# Tuning an antibody against a tetratricopeptide repeat protein

Our starting design was an antibody Fv, set against a largely helical, arginine-rich surface of a tetratricopeptide repeat protein from Saccharopolyspora shandongensis.

The target: MWRETWQRRRRVLGEDHPGTLIAAAHYCRILIRMNRAAQARPLLADVHKRQQKIFGSDNPDVLSTYLSLAVALYRVGKVGRARHVADSVMAGYRRKFGEGADQVRDAEEQLKPILRVKSRPSKRR

The starting design: VH: QVQLQESGPGLVKPSETLSLTCTVSGGSIIRDGQEWGWIRQPPGKGLEWIGSIILSIVTLYNPSLKSRVTISVDTSKNQFSLKMNSMTAADTAVYYCARSSTIKSSKTPDHQYLNFNYWGQGTLVTVSS VL: QSALTQPPSVSGAPGQRVAISCTGSSANIYDDDVEHWYQQLPRTAPKLLIYGGDNRLSGVPDRFSGSQSGTSASLVITGLQPEDEADYFCQSEDDDDVEWVFGTGTKVTVL

Predicted complex (target, then binder):
């Protein structure tokens, strides 16, 4: 369903069209649910990069894609990178919706195992 | 099982376009669980990823090469191809096509890894006047 | 920042231990990035040995092992054999700019 919608939108609307990117993100979420996070990860990274340029980092669709990227990174063993992304996602949801909002609580629950990963000190030049 | 074979010219003149084809046997390129890539290796040097097809329809490219590289698929022939414009002597290399697949860890079963686990034999492309 | 740094060469006598380091750019590699290792015999394509830092591919002798610590990964060969003379490459995924990043390569010489 979403794979075919994504392919059609790529052909008709182009690779960078907002509707194409939304369809790609939906397909990637299906891949994650099907235990295929490794195939979703590179597409999620590409979609997020393109969406961020079009909509800005705090747009709800961009945050939703970035949340999915954190989950995919965790599933492929990049747990520190996943925690870094998850922290950015939570900060974005809190800026956009406010600390007590349902959207913040829902994001936190989805990212729960990742948010429990111990952070390492950030690397310096 | 899966076998990949590069084909194309071994000699290209400076400024011309390289065109290579990878023919896949023992598997189908339209299955969306694999990544089909082009990787090159200058003589005596390391490997450089050029680009890949993921999920059967998306091409991703090495940013340093993106402006002059196109990767395409011919599903009827079970082939994918590389075109690289504006070739220079620095592009002299062995060119490989490869397939990646998901492997699950026996030590960490929740983790999935993509890696290039099938490679063609490689074809040397020399850029010379 | 598009390559992982490896020593150009290491050598050892048969039966000895050699180690190959793989170090990413400090700005672009997180401590827990997954590293893969490939062996390349002369005039052949690379062959996967180690995936996910420390998982041996089926059929790879247990004298090959991998580890990862910080921004650095290592491939260790114990009980070095003449057939281990080859080039060895590490590899990681980079989701910012380049999906596949390979190391500069290490030639292992058996004395």
């Amino acid at each position: 369903m979403w794979r075919e919608t994504w392919q059609r939108r790529r052909r008709v609307l182009g690779e960078d069209h907002p509707g194409t990117l939304i369809a790609a993100a939906h397909y990637c979420r299906i891949l994650i649910r099907m235990n295929r996070a490794a195939q979703a990860r590179p597409l999620l990274a590409d979609v997020h990069k393109r969406q961020q340029k079009i909509f800005g980092s705090d747009n709800p669709d961009v945050l939703s894609t970035y949340l999915s990227l954190a989950v995919a990174l965790y599933r492929v063993g990049k747990v520190g990178r996943a925690r870094h992304v998850a922290d950015s996602v939570m900060a974005g949801y809190r800026r956009k919706f406010g600390e007590g909002a349902d959207q913040v609580r829902d994001a936190e629950e989805q990212l729960k195992p990742i948010l429990r990963v111990k952070s390492r000190p950030s690397k310096r030049r | 099982q899966v076998q990949l074979q590069e084909s194309g010219p071994g000699l290209v003149k400076p400024s011309e376009t390289l065109s290579l084809t990878c023919t896949v046997s023992g598997g189908s390129i339209i299955r969306d669980g694999q990544e089909w890539g082009w990787i090159r290796q200058p003589p005596g040097k390391g490997l450089e990823w050029i680009g890949s097809i993921i999920l059967s329809i998306v091409t991703l490219y090495n940013p340093s090469l993106k402006s002059r590289v196109t990767i395409s698929v011919d599903t009827s022939k079970n082939q994918f191809s590389l075109k690289m414009n504006s070739m220079t002597a620095a592009d002299t290399a062995v060119y490989y096509c490869a397939r990646s697949s998901t492997i699950k860890s026996s030590k960490t079963p929740d983790h999935q890894y993509l890696n290039f686990n099938y490679w063609g034999q490689g074809t040397l492309v020399t850029v010379s006047s | 920042q598009s390559a992982l740094t490896q020593p150009p060469s290491v050598s050892g006598a048969p039966g000895q231990r050699v180690a190959i380091s793989c170090t990413g750019s400090s700005a672009n590699i997180y401590d827990d990035d997954v590293e893969h290792w490939y062996q390349q015999l002369p005039r052949t394509a690379p062959k996967l040995l180690i995936y996910g830092g420390d998982n041996r591919l089926s059929g790879v002798p247990d004298r090959f092992s991998g580890s990862q610590s910080g921004t650095s990964a290592s491939l260790v060969i114990t009980g070095l054999q003449p057939e281990d003379e080859a080039d060895y490459f590490c590899q990681s995924e980079d989701d910012d700019d380049v999906e596949w990043v390979f190391g500069t390569g290490t030639k292992v010489t058996v004395l």

We will mark heavy-chain residues H: and light-chain residues L:, numbered sequentially along each chain; target residues carry no prefix. All structures here were predicted, and each effect on binding was judged by computer from the modelled interface, never measured.

At the outset, CDR-H2 laid hydrophobic side chains across Trp6, Tyr27, Leu31, Pro42 and Leu43. CDR-H3 hydrogen bonded around Asn35 to Gln39, while the acidic light-chain loops faced Arg41, Lys78 and Arg81.

## 1. L:Tyr30Arg

We began in CDR-L1, where L:Tyr30 rested against Arg81 and His84, and replaced it with arginine. The variant scored level with the starting design, which stayed in place.

The arginine found no lasting partner, unsurprisingly on so basic a surface, while CDR-H3 picked up contacts from Tyr74 to Val76. Either the tyrosine contributed little or those gains covered its loss.

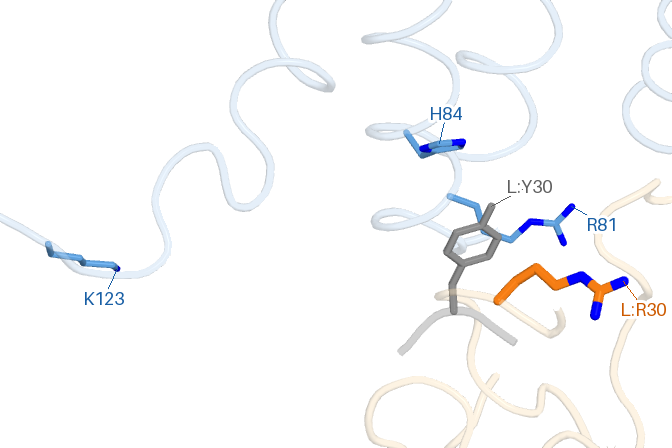
L:Tyr30Arg near Arg81, His84 and Lys123, with the old side chain gray, the new one orange and target residues blue. In every panel, a dashed line is a polar contact in that particular model; the discussion ignores those that don't recur across predictions.

## 2. H:His111Ser and H:Tyr113Ile

Next came a pair in CDR-H3, where H:His111 lay against Gly77 and H:Tyr113 only grazed Val76. This variant underperformed the starting design in silico and was dropped.

Both new side chains merely brushed the target, and H:Thr102 lost its hydrogen bond to Gln39. Removing two rings may have loosened the loop, though we cannot say which edit mattered.

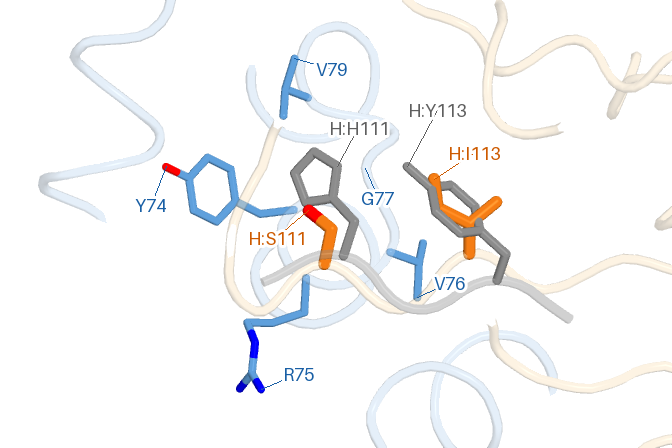
H:His111Ser and H:Tyr113Ile beside target residues Tyr74 to Gly77 and Val79.

## 3. H:Leu60Gln and L:Glu93Asp

H:Leu60, in CDR-H2, touched Asp46. L:Glu93, in CDR-L3, formed a salt bridge with Arg41 and hydrogen bonded to Lys78 through its backbone. Changing both left the score about where it was, so neither edit was kept.

The glutamine only skimmed Pro42, but the aspartate bridged to both Arg41 and Lys78. A shorter acid could apparently still serve this basic patch.

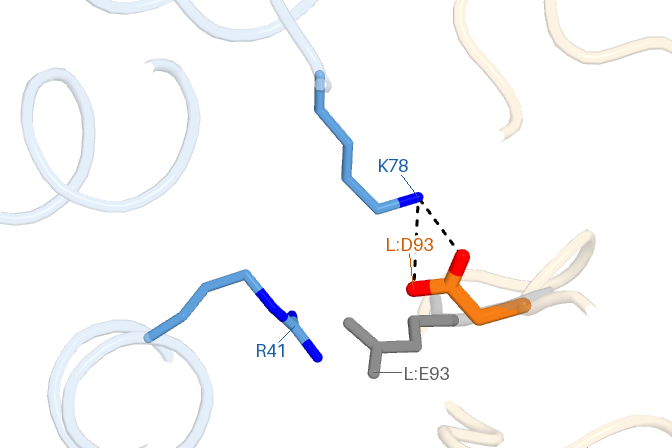
L:Glu93Asp with Arg41 and Lys78.

## 4. H:Gln112Asn and L:Asp31Ser

H:Gln112, in CDR-H3, hydrogen bonded to Asn35 and the backbones of Ala37, Ala38 and Arg75. L:Asp31, in CDR-L1, paired with Arg120 and Lys123. With both edited, the variant scored on a par with the starting design, and we stayed there.

Asparagine held Asn35 and Arg75 but no longer reached the alanines, and serine gave up the salt bridges. That suggests a shorter amide sufficed and the charge pairs with the target's tail were dispensable.

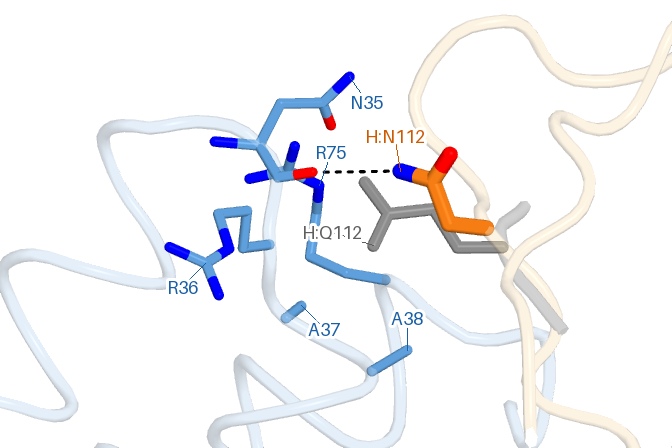
H:Gln112Asn beside Asn35 to Ala38 and Arg75.

## 5. H:Leu55Met and H:Gln112Trp

Here the same glutamine became tryptophan, and methionine replaced H:Leu55, which nestled among Trp6, Tyr27, Leu31 and Leu43 and bonded to Arg3 through its backbone. The variant scored far below the starting design and was discarded.

The complex could not be placed reliably, so we had no contacts to read. A bulky indole plausibly did not fit where an amide had, but the flexible methionine may also have suited the leucine's pocket poorly.

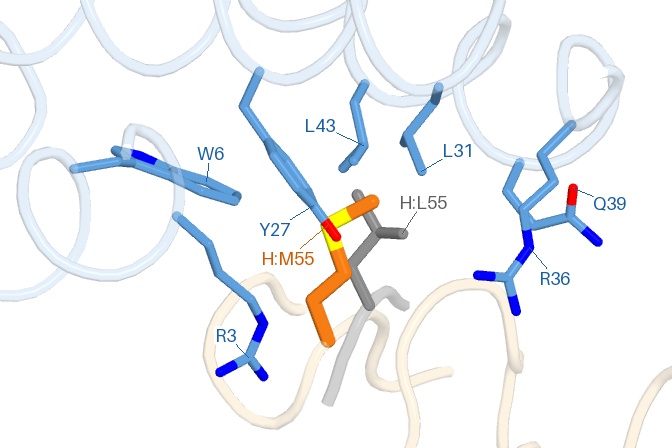
H:Leu55Met with Arg3, Trp6, Tyr27, Leu31, Arg36, Gln39 and Leu43.

## 6. H:Ile57Pro and H:Tyr113Ser

H:Ile57, in CDR-H2, leaned on Trp6, Gln7 and Arg10, with a backbone hydrogen bond to the last. It became proline, while H:Tyr113, at the fringe of Val76, became serine. In silico, the pair underperformed the starting design by a wide margin and was set aside.

Again, no trustworthy arrangement emerged. Proline constrains the backbone and could have distorted CDR-H2. Notice, though, that both variants lacking H:Tyr113 fell back, so that ring may have supported its own loop.

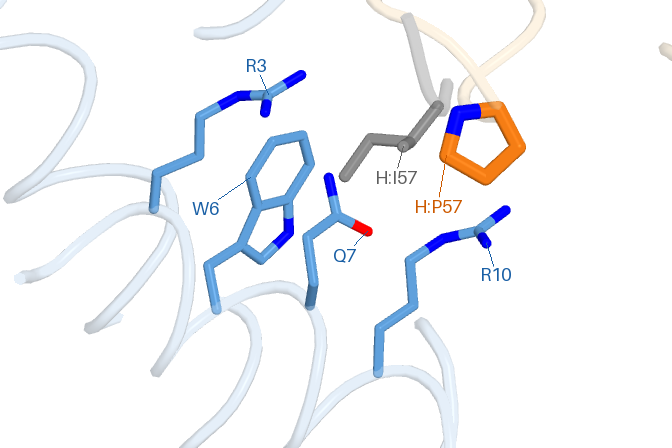
H:Ile57Pro facing Arg3, Trp6, Gln7 and Arg10.

## 7. L:Val98Asn

In CDR-L3, L:Val98 had no consistent contact with the target, and it became asparagine. This variant outperformed the starting design in silico and became the best design so far.

The asparagine hydrogen bonded to Arg41 and the backbone of Pro42, also resting against that proline. Nearby, L:Asp95 gained a salt bridge to Arg41, though L:Asp97 lost one to Lys49. The likely benefit was an amide that could engage polar groups where valine could not.

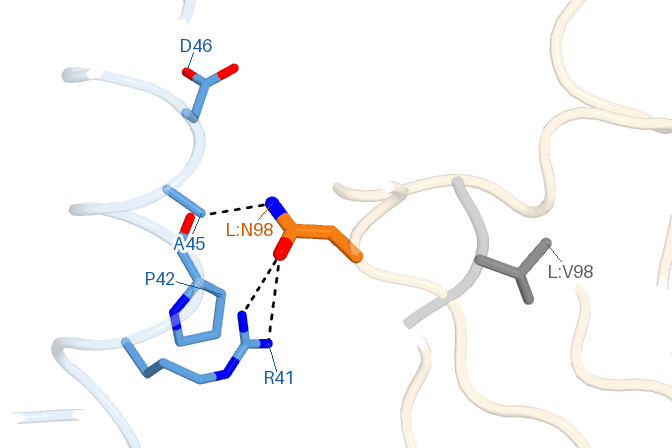
L:Val98Asn near Arg41, Pro42, Ala45 and Asp46, with the old binder laid onto the new pose.

## 8. H:Ile57Gly and H:His111Arg

On that new background, H:Ile57 touched Trp6 and Gln7, and H:His111 touched Gly77. Glycine and arginine in their places scored far below the best design so far, and were not retained.

Glycine made only a backbone hydrogen bond to Arg10, and H:Leu55 lost its bond to Arg3. The arginine lay against Arg75 and Gly77. Uncovering Trp6 was a probable cost, but so was adding positive charge beside Arg75.

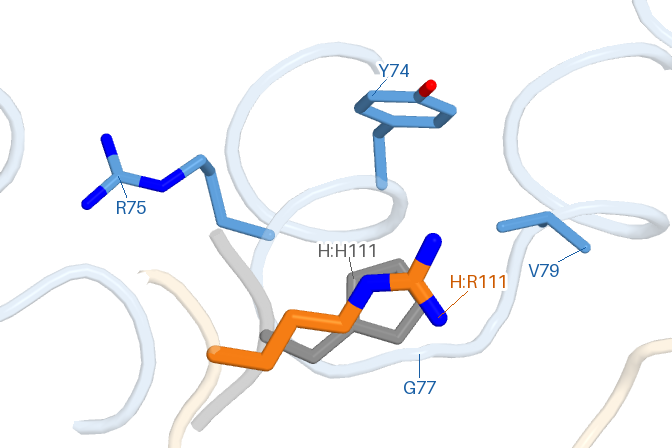
H:His111Arg with Tyr74, Arg75, Gly77 and Val79.

## 9. H:Glu35Phe and L:Glu99Ala

Now consider two glutamates. H:Glu35, in CDR-H1, just brushed Gln39, and L:Glu99, in CDR-L3, had no regular target partner. The edited variant scored above the best design so far and took its place, carrying L:Asn98 along.

Phenylalanine settled against Gln39 and Pro42, and L:Trp100 also reached Pro42; the alanine stayed clear of the target. Aromatic rings pack well against proline, which makes the phenylalanine an attractive explanation, but neither edit was tried alone.

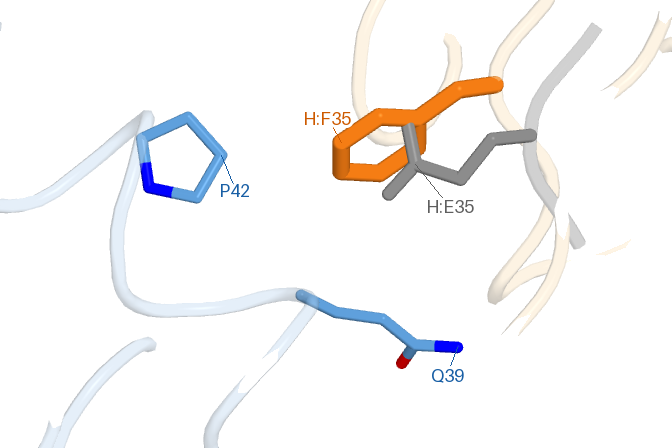
H:Glu35Phe with Gln39 and Pro42.

## 10. H:His111Tyr

We returned to H:His111, still against Gly77, this time with a single edit to tyrosine. It scored about even with the best design so far and was not adopted.

Tyrosine kept Gly77 and added Val76. Either ring seemed adequate here, perhaps because a flat side chain can lie close over a glycine.

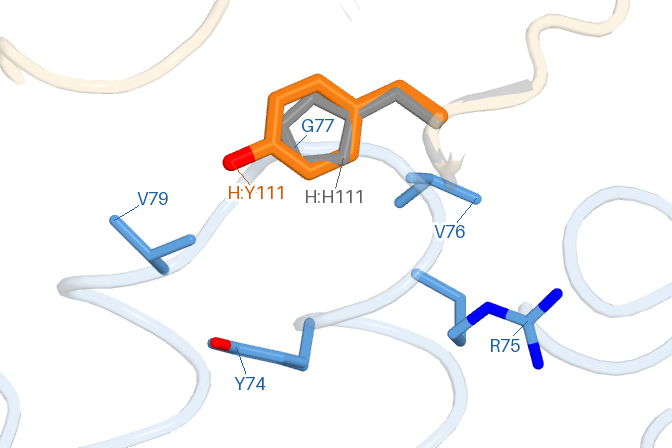
H:His111Tyr beside Tyr74 to Gly77 and Val79.

## 11. L:Tyr30Trp and L:Glu93Met

By now L:Tyr30 covered Gly80, Arg81 and His84, while L:Glu93 still held Arg41 and Lys78. Tryptophan and methionine brought no appreciable change in score, and the best design so far stood.

Tryptophan extended to Arg120, Pro121 and Ser122. Methionine traded the salt bridge for packing against Arg41 and Pro42, keeping the backbone bond to Lys78. L:Asp95 lost some packing, so gains and losses may have cancelled.

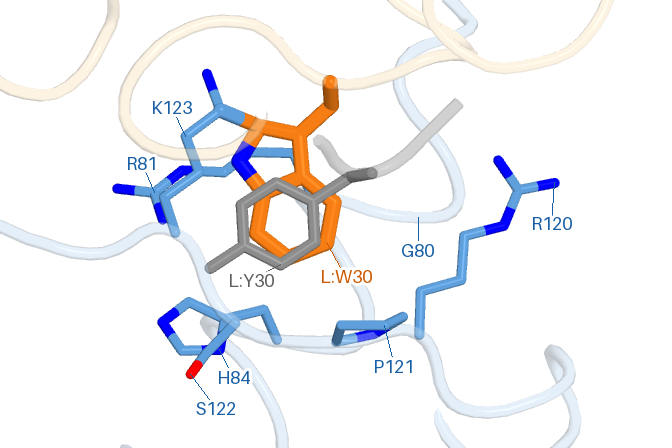
L:Tyr30Trp with Gly80, Arg81, His84 and Arg120 to Lys123.

## 12. H:Asp32Glu and L:Asp32Gln

H:Asp32, in CDR-H1, formed salt bridges with Arg3 and Arg36 and a hydrogen bond to Tyr27. L:Asp32, in CDR-L1, touched Lys78 and bonded to the backbones of Gly80 and Arg81. The double edit matched the best design so far in silico without displacing it.

Glutamate preserved the bonds to Tyr27 and Arg36, whereas glutamine made only glancing contact. The heavy-chain site evidently accepted either acid, and the light-chain bonds appeared expendable.

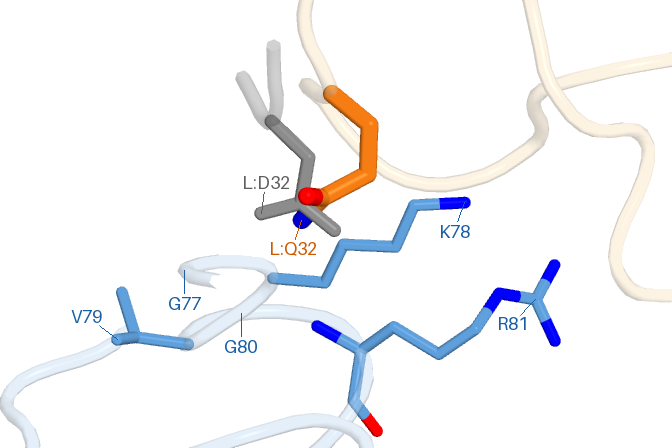
L:Asp32Gln beside Gly77 to Arg81.

## 13. L:Asp32Ser

That same light-chain aspartate, lying along Lys78, Gly80 and Arg81, then became serine on its own. The score hardly moved, and the aspartate stayed.

Serine made no lasting contact, and L:Asp95 lost its salt bridge to Arg81. The contacts alone do not explain the tolerance; perhaps water competed well for these polar groups.

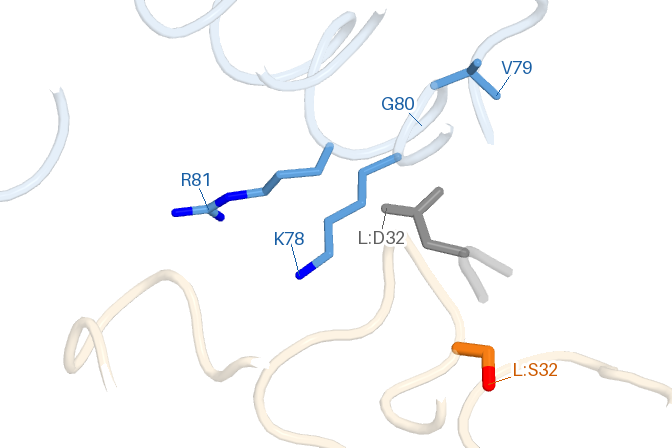
L:Asp32Ser beside Lys78 to Arg81.

## 14. H:Ile57Val

H:Ile57, now spanning Arg3, Trp6, Gln7 and Arg10, was shortened to valine. The variant scored neither clearly above nor below the best design so far, which remained unchanged.

Valine still touched Trp6 and Arg10, with a backbone hydrogen bond to the latter. Set beside the proline and glycine variants, this suggests that a branched hydrophobic side chain suited the site, although both of those carried a second edit.

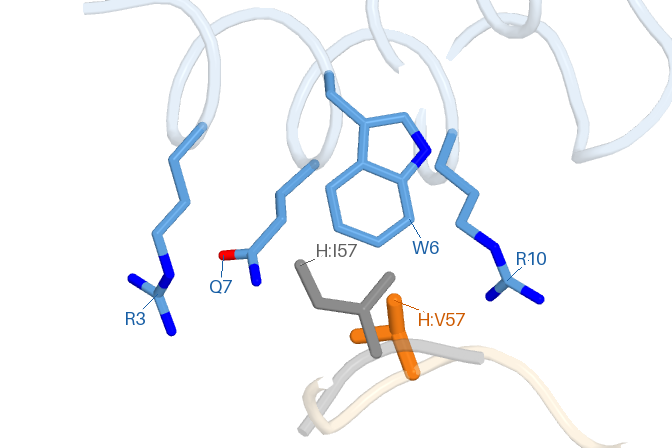
H:Ile57Val facing Arg3, Trp6, Gln7 and Arg10.

## What this target wants

The overall best was variant 9, combining L:Val98Asn, H:Glu35Phe and L:Glu99Ala. It scored far above the start, with a confidently predicted interface.

The final design: VH: QVQLQESGPGLVKPSETLSLTCTVSGGSIIRDGQFWGWIRQPPGKGLEWIGSIILSIVTLYNPSLKSRVTISVDTSKNQFSLKMNSMTAADTAVYYCARSSTIKSSKTPDHQYLNFNYWGQGTLVTVSS VL: QSALTQPPSVSGAPGQRVAISCTGSSANIYDDDVEHWYQQLPRTAPKLLIYGGDNRLSGVPDRFSGSQSGTSASLVITGLQPEDEADYFCQSEDDDDNAWVFGTGTKVTVL

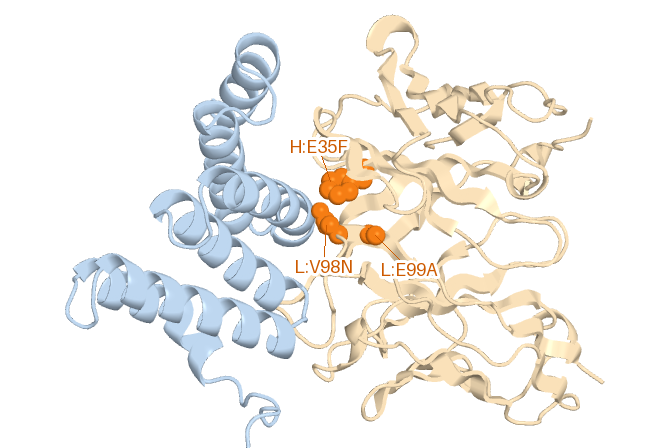
The whole final complex, with the target pale blue, the binder pale orange and side chains that differ from the start as orange spheres.

So what should we take away? The predictions favored building around Gln39, Arg41 and Pro42, with an amide at L:98 for hydrogen bonding and an aromatic ring at H:35, the latter tested only alongside alanine at L:99. They also favored keeping branched hydrophobic residues at H:55, against Leu31 and Leu43, and at H:57, against Trp6. An amide at H:112, rings at H:111 and H:113, and acids at H:32 and L:95 completed the modelled interface, though these were less directly tested.

CDR-L1 positions 30 to 32, along with L:93, tolerated varied chemistry, and extra contacts there brought no predicted gain. The edits to avoid, all judged in pairs, were proline or glycine at H:57, tryptophan at H:112 with methionine at H:55, serine or arginine at H:111, and loss of the ring at H:113.